# Editing a nanobody against a Bacteroidota HMA domain

The starting design is a nanobody that sits with its CDR2 and CDR3 loops against an HMA domain-containing protein from Bacteroidota.

Target: MSPAIQYDIHVFKTNIDTETDSQIVGEVLNTHEDVMHWSVDLNDVDRVLRIVTCSLHQSDIISLINQQGYQCSELQ

Starting design: QVQLVESGGGLVQAGGSLRLSCAASGRTFSKYSMGWFRQAQGKEREFVATILRGTGITYYTNSVKGRFTISRDDATNTVYLQMNSLKPEDTAIYYCAAIKNKNINYLGKPSAVDYWGQGTQVTVSS

Computed backbone of the complex, before any changes:
């Protein structure tokens, strides 16, 4: 049976530019209990960050990424 | 800590089917994405399939798509690999894997696996 939990997908433009940058943001994203999955497309011109979550808002994610020293804004 | 024990391997004729099971011990099975990797004689361990924690999204290596199905039952802490239309090229030791990393780009990398099972042999004869 399908689970009752609904997951949101949030996508952002970032300056997460290298594998090292991705590992740095991974230190917070991998340990955050409300983050289910994430990825960064390092080959995309916008360095798109994709977050799957049931409870985090876009502003929460932007704050987490900014605190690690990276730019992060909503993709439209 | 998580311990993983595979079962269900064996000898089967080409075109046949097997179902592998992986019993996990530990309190927090639901915290892991679970996967199957395989290692043929003389080759490196390679990704076969993964099922993500929470969402249950699945990924497969191209050579098994349409033939293999990974599933998980969080109530029984068990992961399954249904293998249909088996080919001699599927002959390998199959390993259950538990992965904590939430970055989906690492699901296919053996180096990203946190816990391995001991493996179960699958042999497909022609």
């Amino acid at each position: 049976m399908s689970p009752a939990i609904q997951y949101d997908i949030h996508v952002f433009k970032t300056n997460i530019d290298t594998e090292t940058d991705s590992q740095i943001v991974g230190e917070v994203l991998n340990t955050h209990e409300d983050v289910m999955h994430w990825s960064v497309d390092l080959n995309d011109v916008d360095r798109v960050l994709r977050i799957v979550t049931c409870s985090l808002h876009q502003s929460d994610i932007i704050s987490l990424i900014n605190q690690q020293g990276y730019q992060c804004s909503e993709l439209q | 800590q998580v311990q993983l024990v595979e079962s269900g391997g064996g000898l089967v004729q080409a075109g046949g089917s097997l179902r592998l099971s992986c019993a996990a011990s530990g309190r927090t099975f639901s915290k892991y994405s679970m996967g199957w990797f395989r290692q043929a004689q003389g080759k490196e361990r390679e990704f076969v399939a993964t099922i993500l924690r929470g969402t249950g999204i699945t990924y497969y290596t191209n050579s098994v798509k349409g033939r293999f199905t990974i599933s998980r039952d969080d109530a029984t802490n068990t992961v399954y690999l249904q293998m249909n239309s088996l080919k001699p090229e599927d002959t390998a030791i199959y390993y259950c894997a538990a992965i904590k990393n939430k970055n989906i780009n690492y699901l296919g990398k053996p180096s990203a696996v946190d816990y391995w099972g001991q493996g179960t042999q699958v042999t497909v004869s022609s």

All structures and outcomes here are unverified predictions from a structural model, not measurements. Numbering is sequential along each chain, not by an antibody scheme.

The binder's CDR3 follows the target strand from Met36 to Val40. Binder Lys102 and Ile104 form backbone hydrogen bonds with target Trp38, while binder Asn101 reaches the helix at target Asn30. CDR2 lies over target His37 and Tyr7.

Each variant is compared with the parent, the best design so far. Edited residues are the binder's, and the partners they contact are the target's.

## p.Leu52Phe/p.Lys102Arg

Leu52 in CDR2 rests on His37. Lys102 lies against Asn30, Val35 and Met36 and hydrogen-bonds to the backbone of His32 and Val35. What would you anticipate for binding?

Result: A predicted decline. Phe52 still meets His37, and Arg102 keeps the backbone bonds but trades side-chain packing at Val35 for Thr31 and His37. Either larger side chain may fit less well.

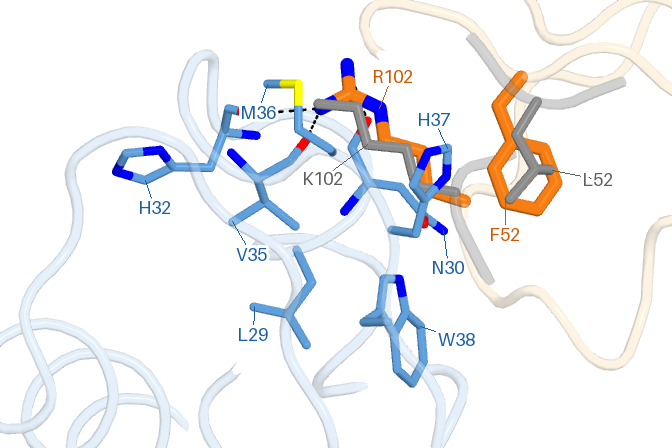
p.Lys102Arg and p.Leu52Phe near target Asn30 and His37, with old side chains gray, new ones orange and target residues blue. Only one of the repeated predictions is pictured each time, with dashes for its possible hydrogen bonds; a bond that most other predictions lack is treated as absent in the text.

## p.Lys102Leu/p.Ile104Ser/p.Asn105Gln

Lys102 and Ile104 pair with Trp38, Ile104 covers His37 and Ser39, and Asn105 bonds to the Val40 backbone. Is this a better or a worse binder?

Result: A much worse binder, by prediction. No reliable pose emerges. Leucine cannot make lysine's side-chain hydrogen bonds, though all three edits may contribute.

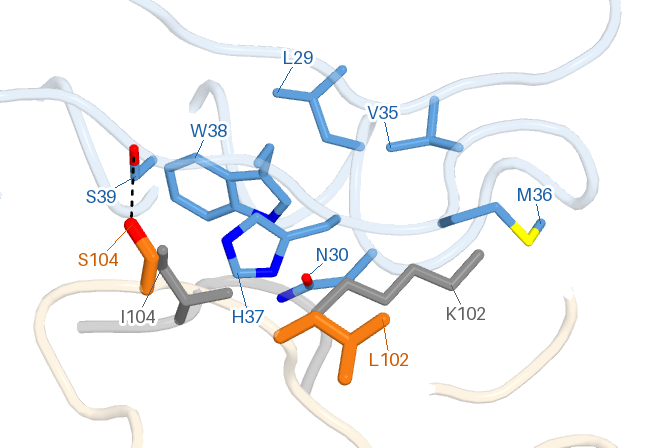
p.Lys102Leu and p.Ile104Ser beside target Asn30, His37 and Trp38.

## p.Gly54Ile/p.Asn101Gly/p.Pro110Ala

Gly54 in CDR2 grazes Tyr7, Asn101 hydrogen-bonds to Asn30, and Pro110 in CDR3 has no lasting partner. Does binding get worse or better?

Result: Far worse, the model predicts. Ile54 reaches Ile5 and Met36, but Gly101 loses Asn30, and binder Thr55 and Ile104 let go of His37 and Ser39 respectively. Removing Asn101 and Pro110 may loosen CDR3.

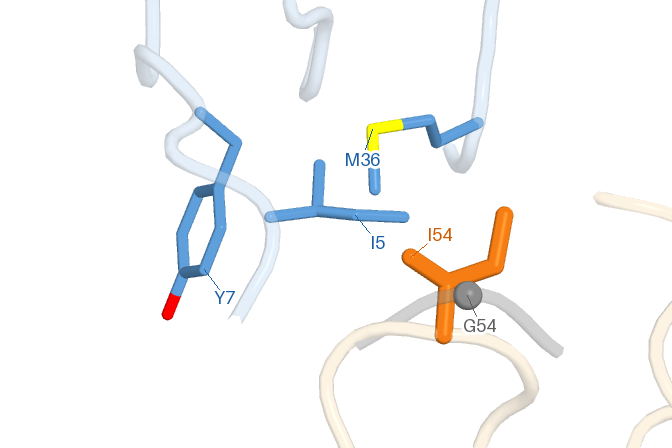
p.Gly54Ile with target Ile5, Tyr7 and Met36.

## p.Leu52Tyr/p.Lys102Arg

Leu52 touches His37, and Lys102 lies between Asn30 and Met36. What is the expected effect on binding?

Result: Negative. Tyr52 finds no new partner, and Arg102 keeps its hydrogen bonds but no longer lies against Val35 or Met36. Both aromatic variants at 52 include this arginine, so the causes cannot be separated.

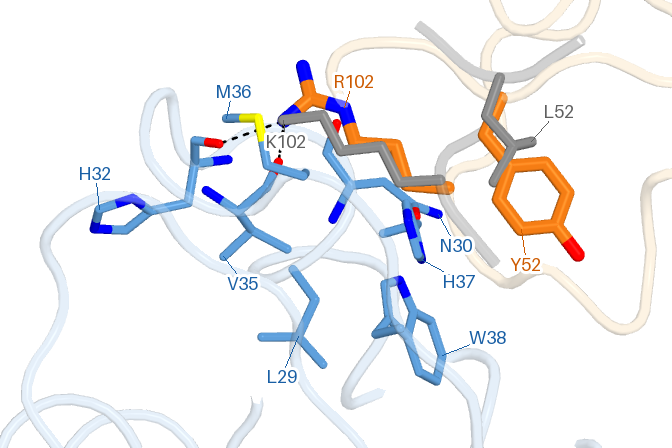
p.Lys102Arg and p.Leu52Tyr near target Val35, Met36 and His37.

## p.Lys102Gly/p.Lys109Leu

Lys102 engages the target through both backbone and side chain, while Lys109 in CDR3 makes no persistent contact. Does the binder attach better than before?

Result: No, it is predicted to attach less well. Gly102 retains only its backbone bonds to Asn30 and Trp38, and Leu109 gains nothing. The missing Lys102 side chain is the likelier cause.

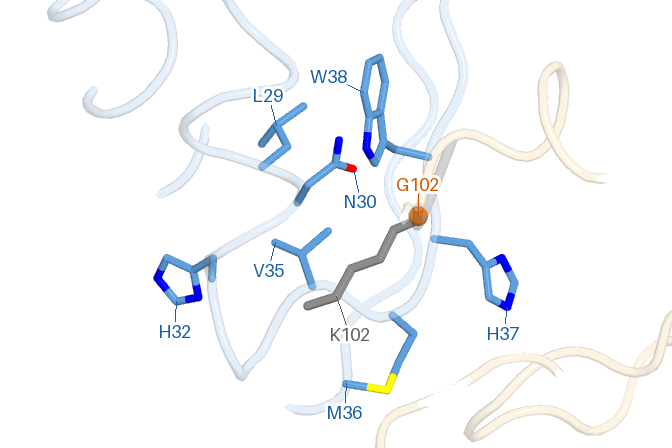
p.Lys102Gly among target Asn30, His32, Val35 and Trp38.

## p.Asn101Gly/p.Asn103Asp

Asn101 bonds to Asn30, and Asn103 leans on Trp38. Do these edits make a better binder?

Result: No, a far worse one in the model. Asp103 stays on Trp38, but Gly101 only brushes Asn30. Binder Thr55 again loses His37, and Ile104 loses Ser39. Glycine's flexibility and a charge beside the tryptophan ring could both cost.

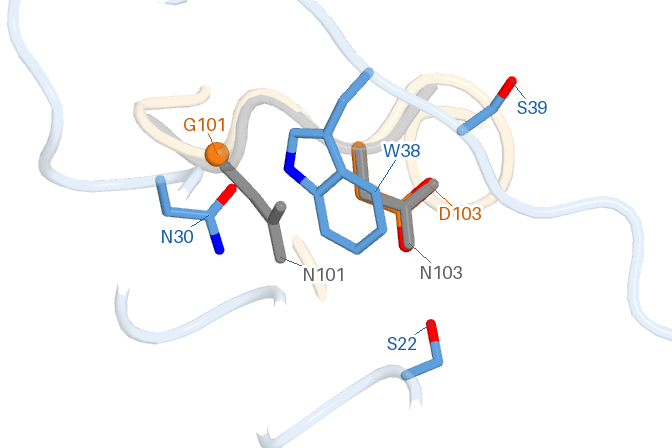
p.Asn103Asp and p.Asn101Gly near target Asn30 and Trp38.

## p.Asn101Phe/p.Ile104Val

Asn101 supplies a polar link to Asn30, and Ile104 spans His37 and Ser39. What outcome would you expect?

Result: A steep predicted decline. The model cannot place the binder with confidence. Valine is a modest trim, so the bulky Phe101, whose side chain cannot make that link, is the stronger suspect.

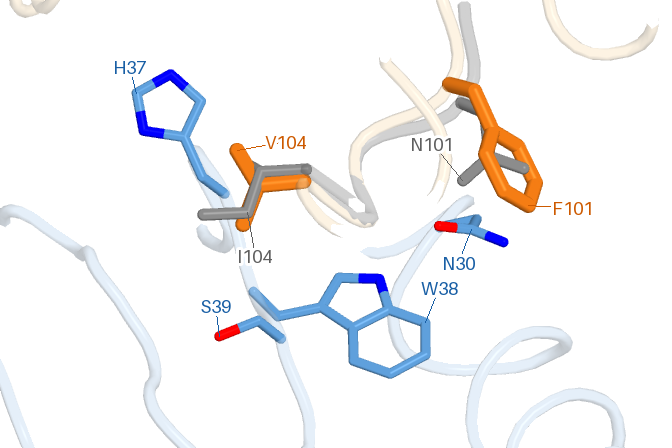
p.Ile104Val and p.Asn101Phe beside target Asn30, His37 and Ser39.

## p.Asn101His/p.Asn103Arg/p.Ile104Pro

These positions contact Asn30, Trp38 and His37 respectively, and Ile104 also pairs with the Trp38 backbone. Better binder or worse?

Result: Much worse, as computed, with no dependable pose. Proline lacks a backbone NH and probably disrupts strand pairing, although its effect is not isolated.

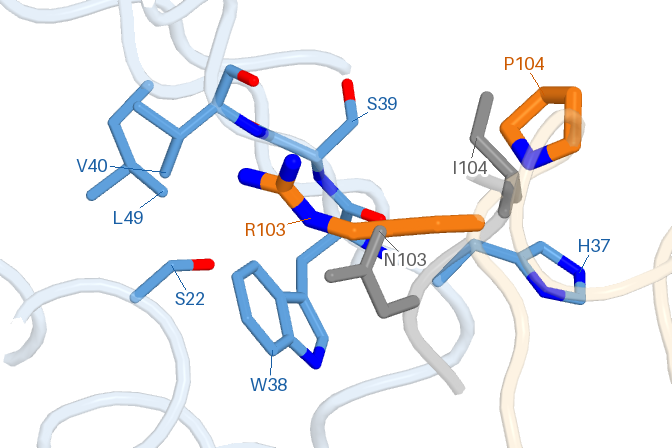
p.Ile104Pro and p.Asn103Arg, laid onto the parent's pose, near target His37, Trp38 and Ser39.

## p.Lys102Phe/p.Asn103Tyr

Lys102 bonds to the His32 and Val35 backbone, and Asn103 sits against Trp38. Which way does binding move?

Result: Sharply down, the model suggests. The binder's placement becomes uncertain. Two rings may crowd this stretch, and phenylalanine cannot replace lysine's polar tip.

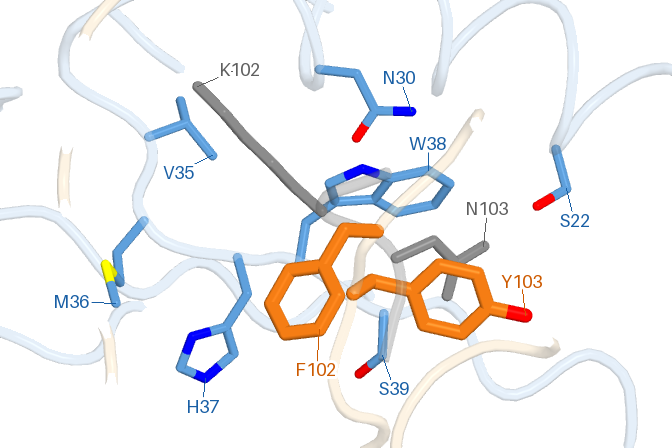
p.Lys102Phe and p.Asn103Tyr by target Asn30, Met36 and Trp38.

## p.Lys102Gly/p.Asn103Asp/p.Ile104Asn

All three original residues contact Trp38, and Ile104 also covers His37 and Ser39. What is the predicted effect on binding?

Result: Strongly negative. No trustworthy complex forms. Gly102 kept a pose earlier, as did Asp103, so accumulated losses or Asn104 may tip the balance.

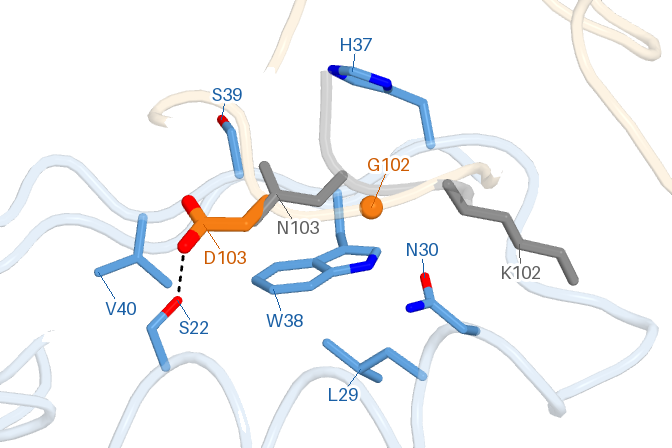
p.Lys102Gly and p.Asn103Asp near target Asn30, His37 and Trp38.

## p.Ser33Tyr/p.Thr55Ile

Ser33 in CDR1 skims His37. Thr55 in CDR2 rests on Tyr7 and His37 and hydrogen-bonds to the latter. Does the binder attach better?

Result: No, far less well in the prediction. Tyr33 bonds to the Met36 backbone, and Ile55 lies against Ile5 and Tyr7 but leaves His37. Crowding by tyrosine or the loss of threonine's small polar side chain may outweigh the gains.

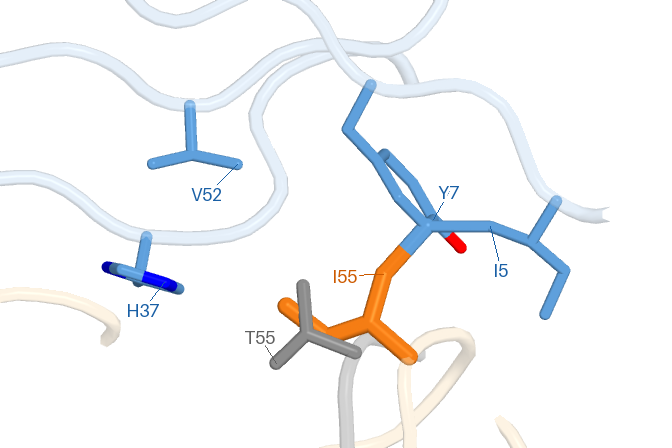
p.Thr55Ile with target Ile5, Tyr7 and His37.

## p.Asn101Ser/p.Asn103Asp

Asn101 links to Asn30, and Asn103 touches Trp38. Is the edited binder better?

Result: No, it is predicted to be worse. Ser101 hardly reaches Asn30, Asp103 stays on Trp38, and binder Ile104 loses Ser39. The drop is smaller than with p.Asn101Gly/p.Asn103Asp, which differs only at 101, so serine may hold the loop's shape better than glycine.

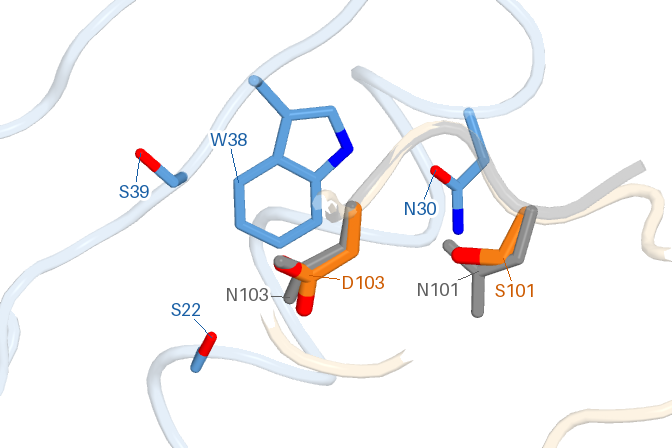
p.Asn103Asp and p.Asn101Ser beside target Asn30 and Trp38.

## p.Thr55Arg/p.Lys102Val

Thr55 contacts Tyr7 and His37, while the tip of Lys102 reaches His32 and Val35. What do you anticipate for binding?

Result: A decline in the model. The pose shifts, with Arg55 against Ile5 and Met36 and Val102 against Asn30 and His37. Binder Arg53 now bonds to the Asn30 and His32 backbone, apparently without making up for the lost contacts.

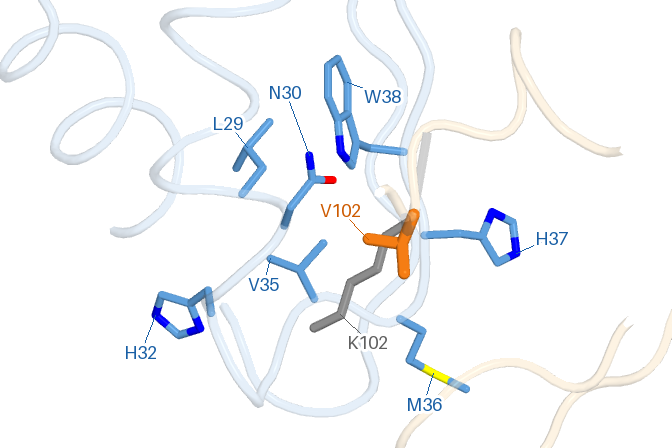
p.Lys102Val among target Asn30, His32, Val35 and His37.

## p.Ser33Pro/p.Arg53Pro/p.Ile104Val

Ser33 lightly touches His37, Arg53 in CDR2 bonds to it through its own backbone, and Ile104 covers His37 and Ser39. Is this a better or a worse binder?

Result: Neither; predicted binding stays comparable, and the parent is kept. Pro53 preserves the bond and nestles against Met36 and His37, while Val104 keeps His37 and Trp38. Binder Lys31 gains a salt bridge to Asp34, but binder Asn105 loses Val40. Gains and losses seem to cancel, and tolerance of Val104 points further to Phe101 in the earlier variant.

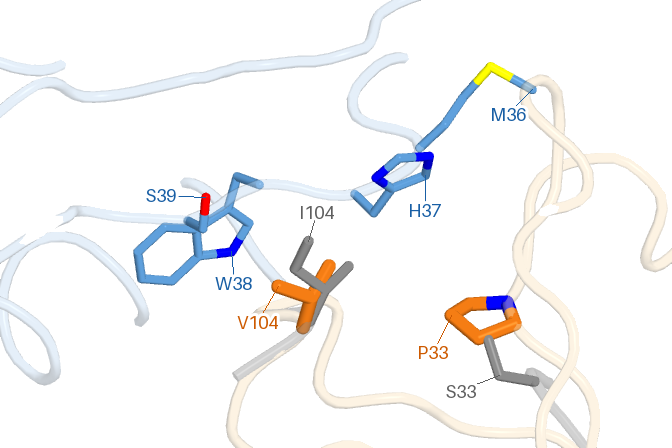
p.Ile104Val and p.Ser33Pro near target Met36, His37 and Trp38.

## p.Arg53Glu/p.Gly54Leu/p.Ile104Asp

Arg53 makes a backbone bond to His37, Gly54 grazes Tyr7, and Ile104 lies over His37 and Ser39. Does binding get worse or better?

Result: Better, the model predicts, and this variant becomes the parent. Glu53 and Asp104 both hydrogen-bond to His37. Asp104 also forms a salt bridge with Arg50 while still pairing with Trp38. Leu54 settles against Ile5 and Met36 and pairs with the Ile5 backbone. Binder Thr55 and Asn101 lose their bonds to His37 and Asn30. Acids beside histidine and arginine, plus cover for a hydrophobic patch, plausibly share the credit.

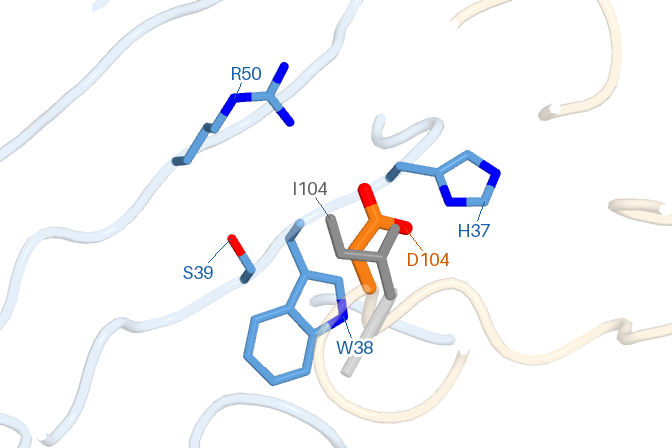
p.Ile104Asp with target His37, Trp38 and Arg50.

## p.Ile57Met/p.Asp104His/p.Asn105Phe

Ile57 in CDR2 rests on target Tyr7 and Val52, Asp104 engages His37 and Arg50, and Asn105 bonds to the Val40 backbone. What is the expected effect on binding?

Result: Strongly negative. The model finds no convincing pose. Histidine gives up the charge that complements Arg50, and phenylalanine cannot make asparagine's hydrogen bond, so both are plausible causes.

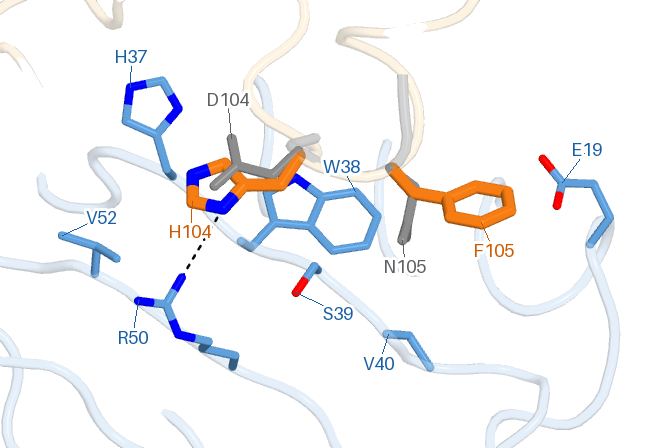
p.Asp104His and p.Asn105Phe near target His37, Val40 and Arg50.

## p.Gly56Tyr/p.Tyr106Met

Gly56 in CDR2 has no regular partner, and Tyr106 in CDR3 hydrogen-bonds to Glu19. Does the binder attach better than before?

Result: Yes, it is predicted to attach better, and both edits pass into the new parent. Tyr56 lies against Ala4 in the target's N-terminal loop, while Met106 makes no lasting contact. The added surface may explain the gain, and the Glu19 bond appears dispensable.

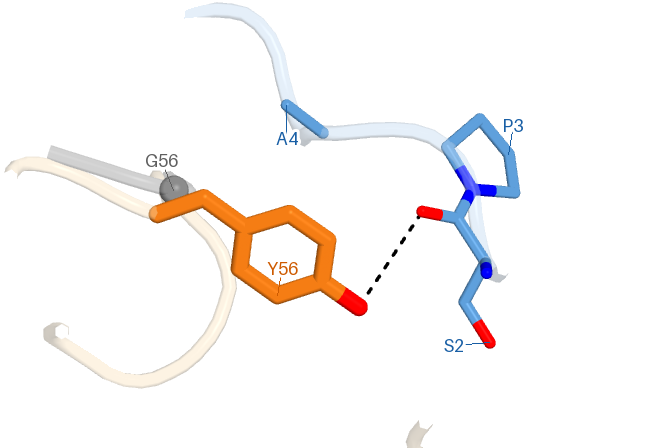
p.Gly56Tyr beside target Ser2, Pro3 and Ala4.

## p.Asn101Gly/p.Lys102Gly/p.Pro110Glu

Asn101 now only brushes Asn30 and His37. Lys102 bonds to Asn30, His32, Val35, His37 and Trp38, and Pro110 has no steady partner. Do these edits make a better binder?

Result: No, a far worse one by prediction, with no settled pose. Adjacent glycines and the loss of proline probably loosen CDR3, and lysine's side-chain bonds go too.

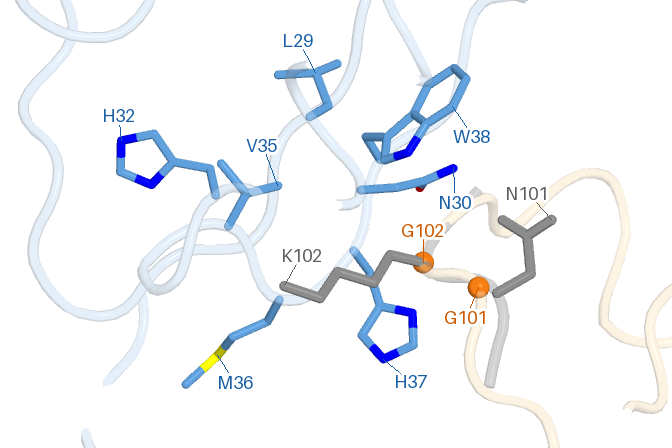
p.Lys102Gly and p.Asn101Gly near target Asn30, His37 and Trp38.

## p.Tyr59Phe/p.Lys102Arg/p.Asp104Ser

Tyr59 in CDR2 hydrogen-bonds to Arg50, Asp104 engages Arg50 and His37, and Lys102 bonds to the backbone of Asn30, His32 and Val35. What would you anticipate?

Result: A large predicted decline. Arg102 reproduces lysine's contacts, but Phe59 loses Arg50 and Ser104 keeps only its pairing with Trp38. Losing both partners of Arg50 is the likeliest explanation.

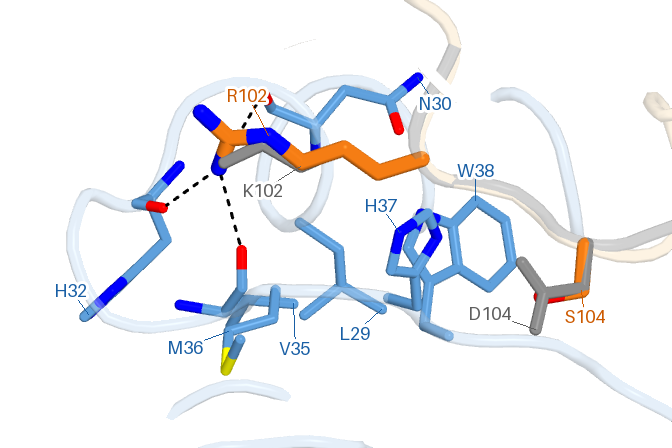
p.Lys102Arg and p.Asp104Ser by target Asn30, His37 and Trp38.

## The best design

The best design carries p.Arg53Glu/p.Gly54Leu/p.Gly56Tyr/p.Ile104Asp/p.Tyr106Met. It is predicted to bind far better than the starting design, with a confidently modelled interface.

Final design: QVQLVESGGGLVQAGGSLRLSCAASGRTFSKYSMGWFRQAQGKEREFVATILELTYITYYTNSVKGRFTISRDDATNTVYLQMNSLKPEDTAIYYCAAIKNKNDNMLGKPSAVDYWGQGTQVTVSS

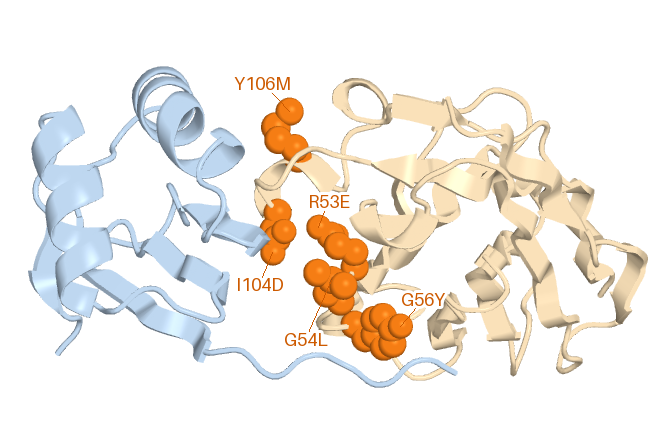
The final complex, with the target pale blue, the binder pale orange and side chains that differ from the start as orange spheres.

## What this target wants

The predictions favor a CDR3 that pairs with target Trp38 through the backbone of binder positions 102 and 104. They favor lysine at 102, long enough to reach the backbone of target Asn30, His32 and Val35, with small polar asparagines retained at binder 101, 103 and 105.

Around target His37 and Arg50, they favor acidic binder residues at 53 and 104 and the hydroxyl of binder Tyr59. Along target Ala4, Ile5, Tyr7, Met36 and Val52, they favor close packing by binder Leu54, Thr55, Tyr56 and Ile57, with binder Leu52 against His37.

They disfavor glycine or rings at binder 101 and 102, proline in the paired stretch, larger residues at 52 and 55, and removing the partners of target Arg50. Because the edits come in groups, these preferences are better supported as combinations than as single-residue rules.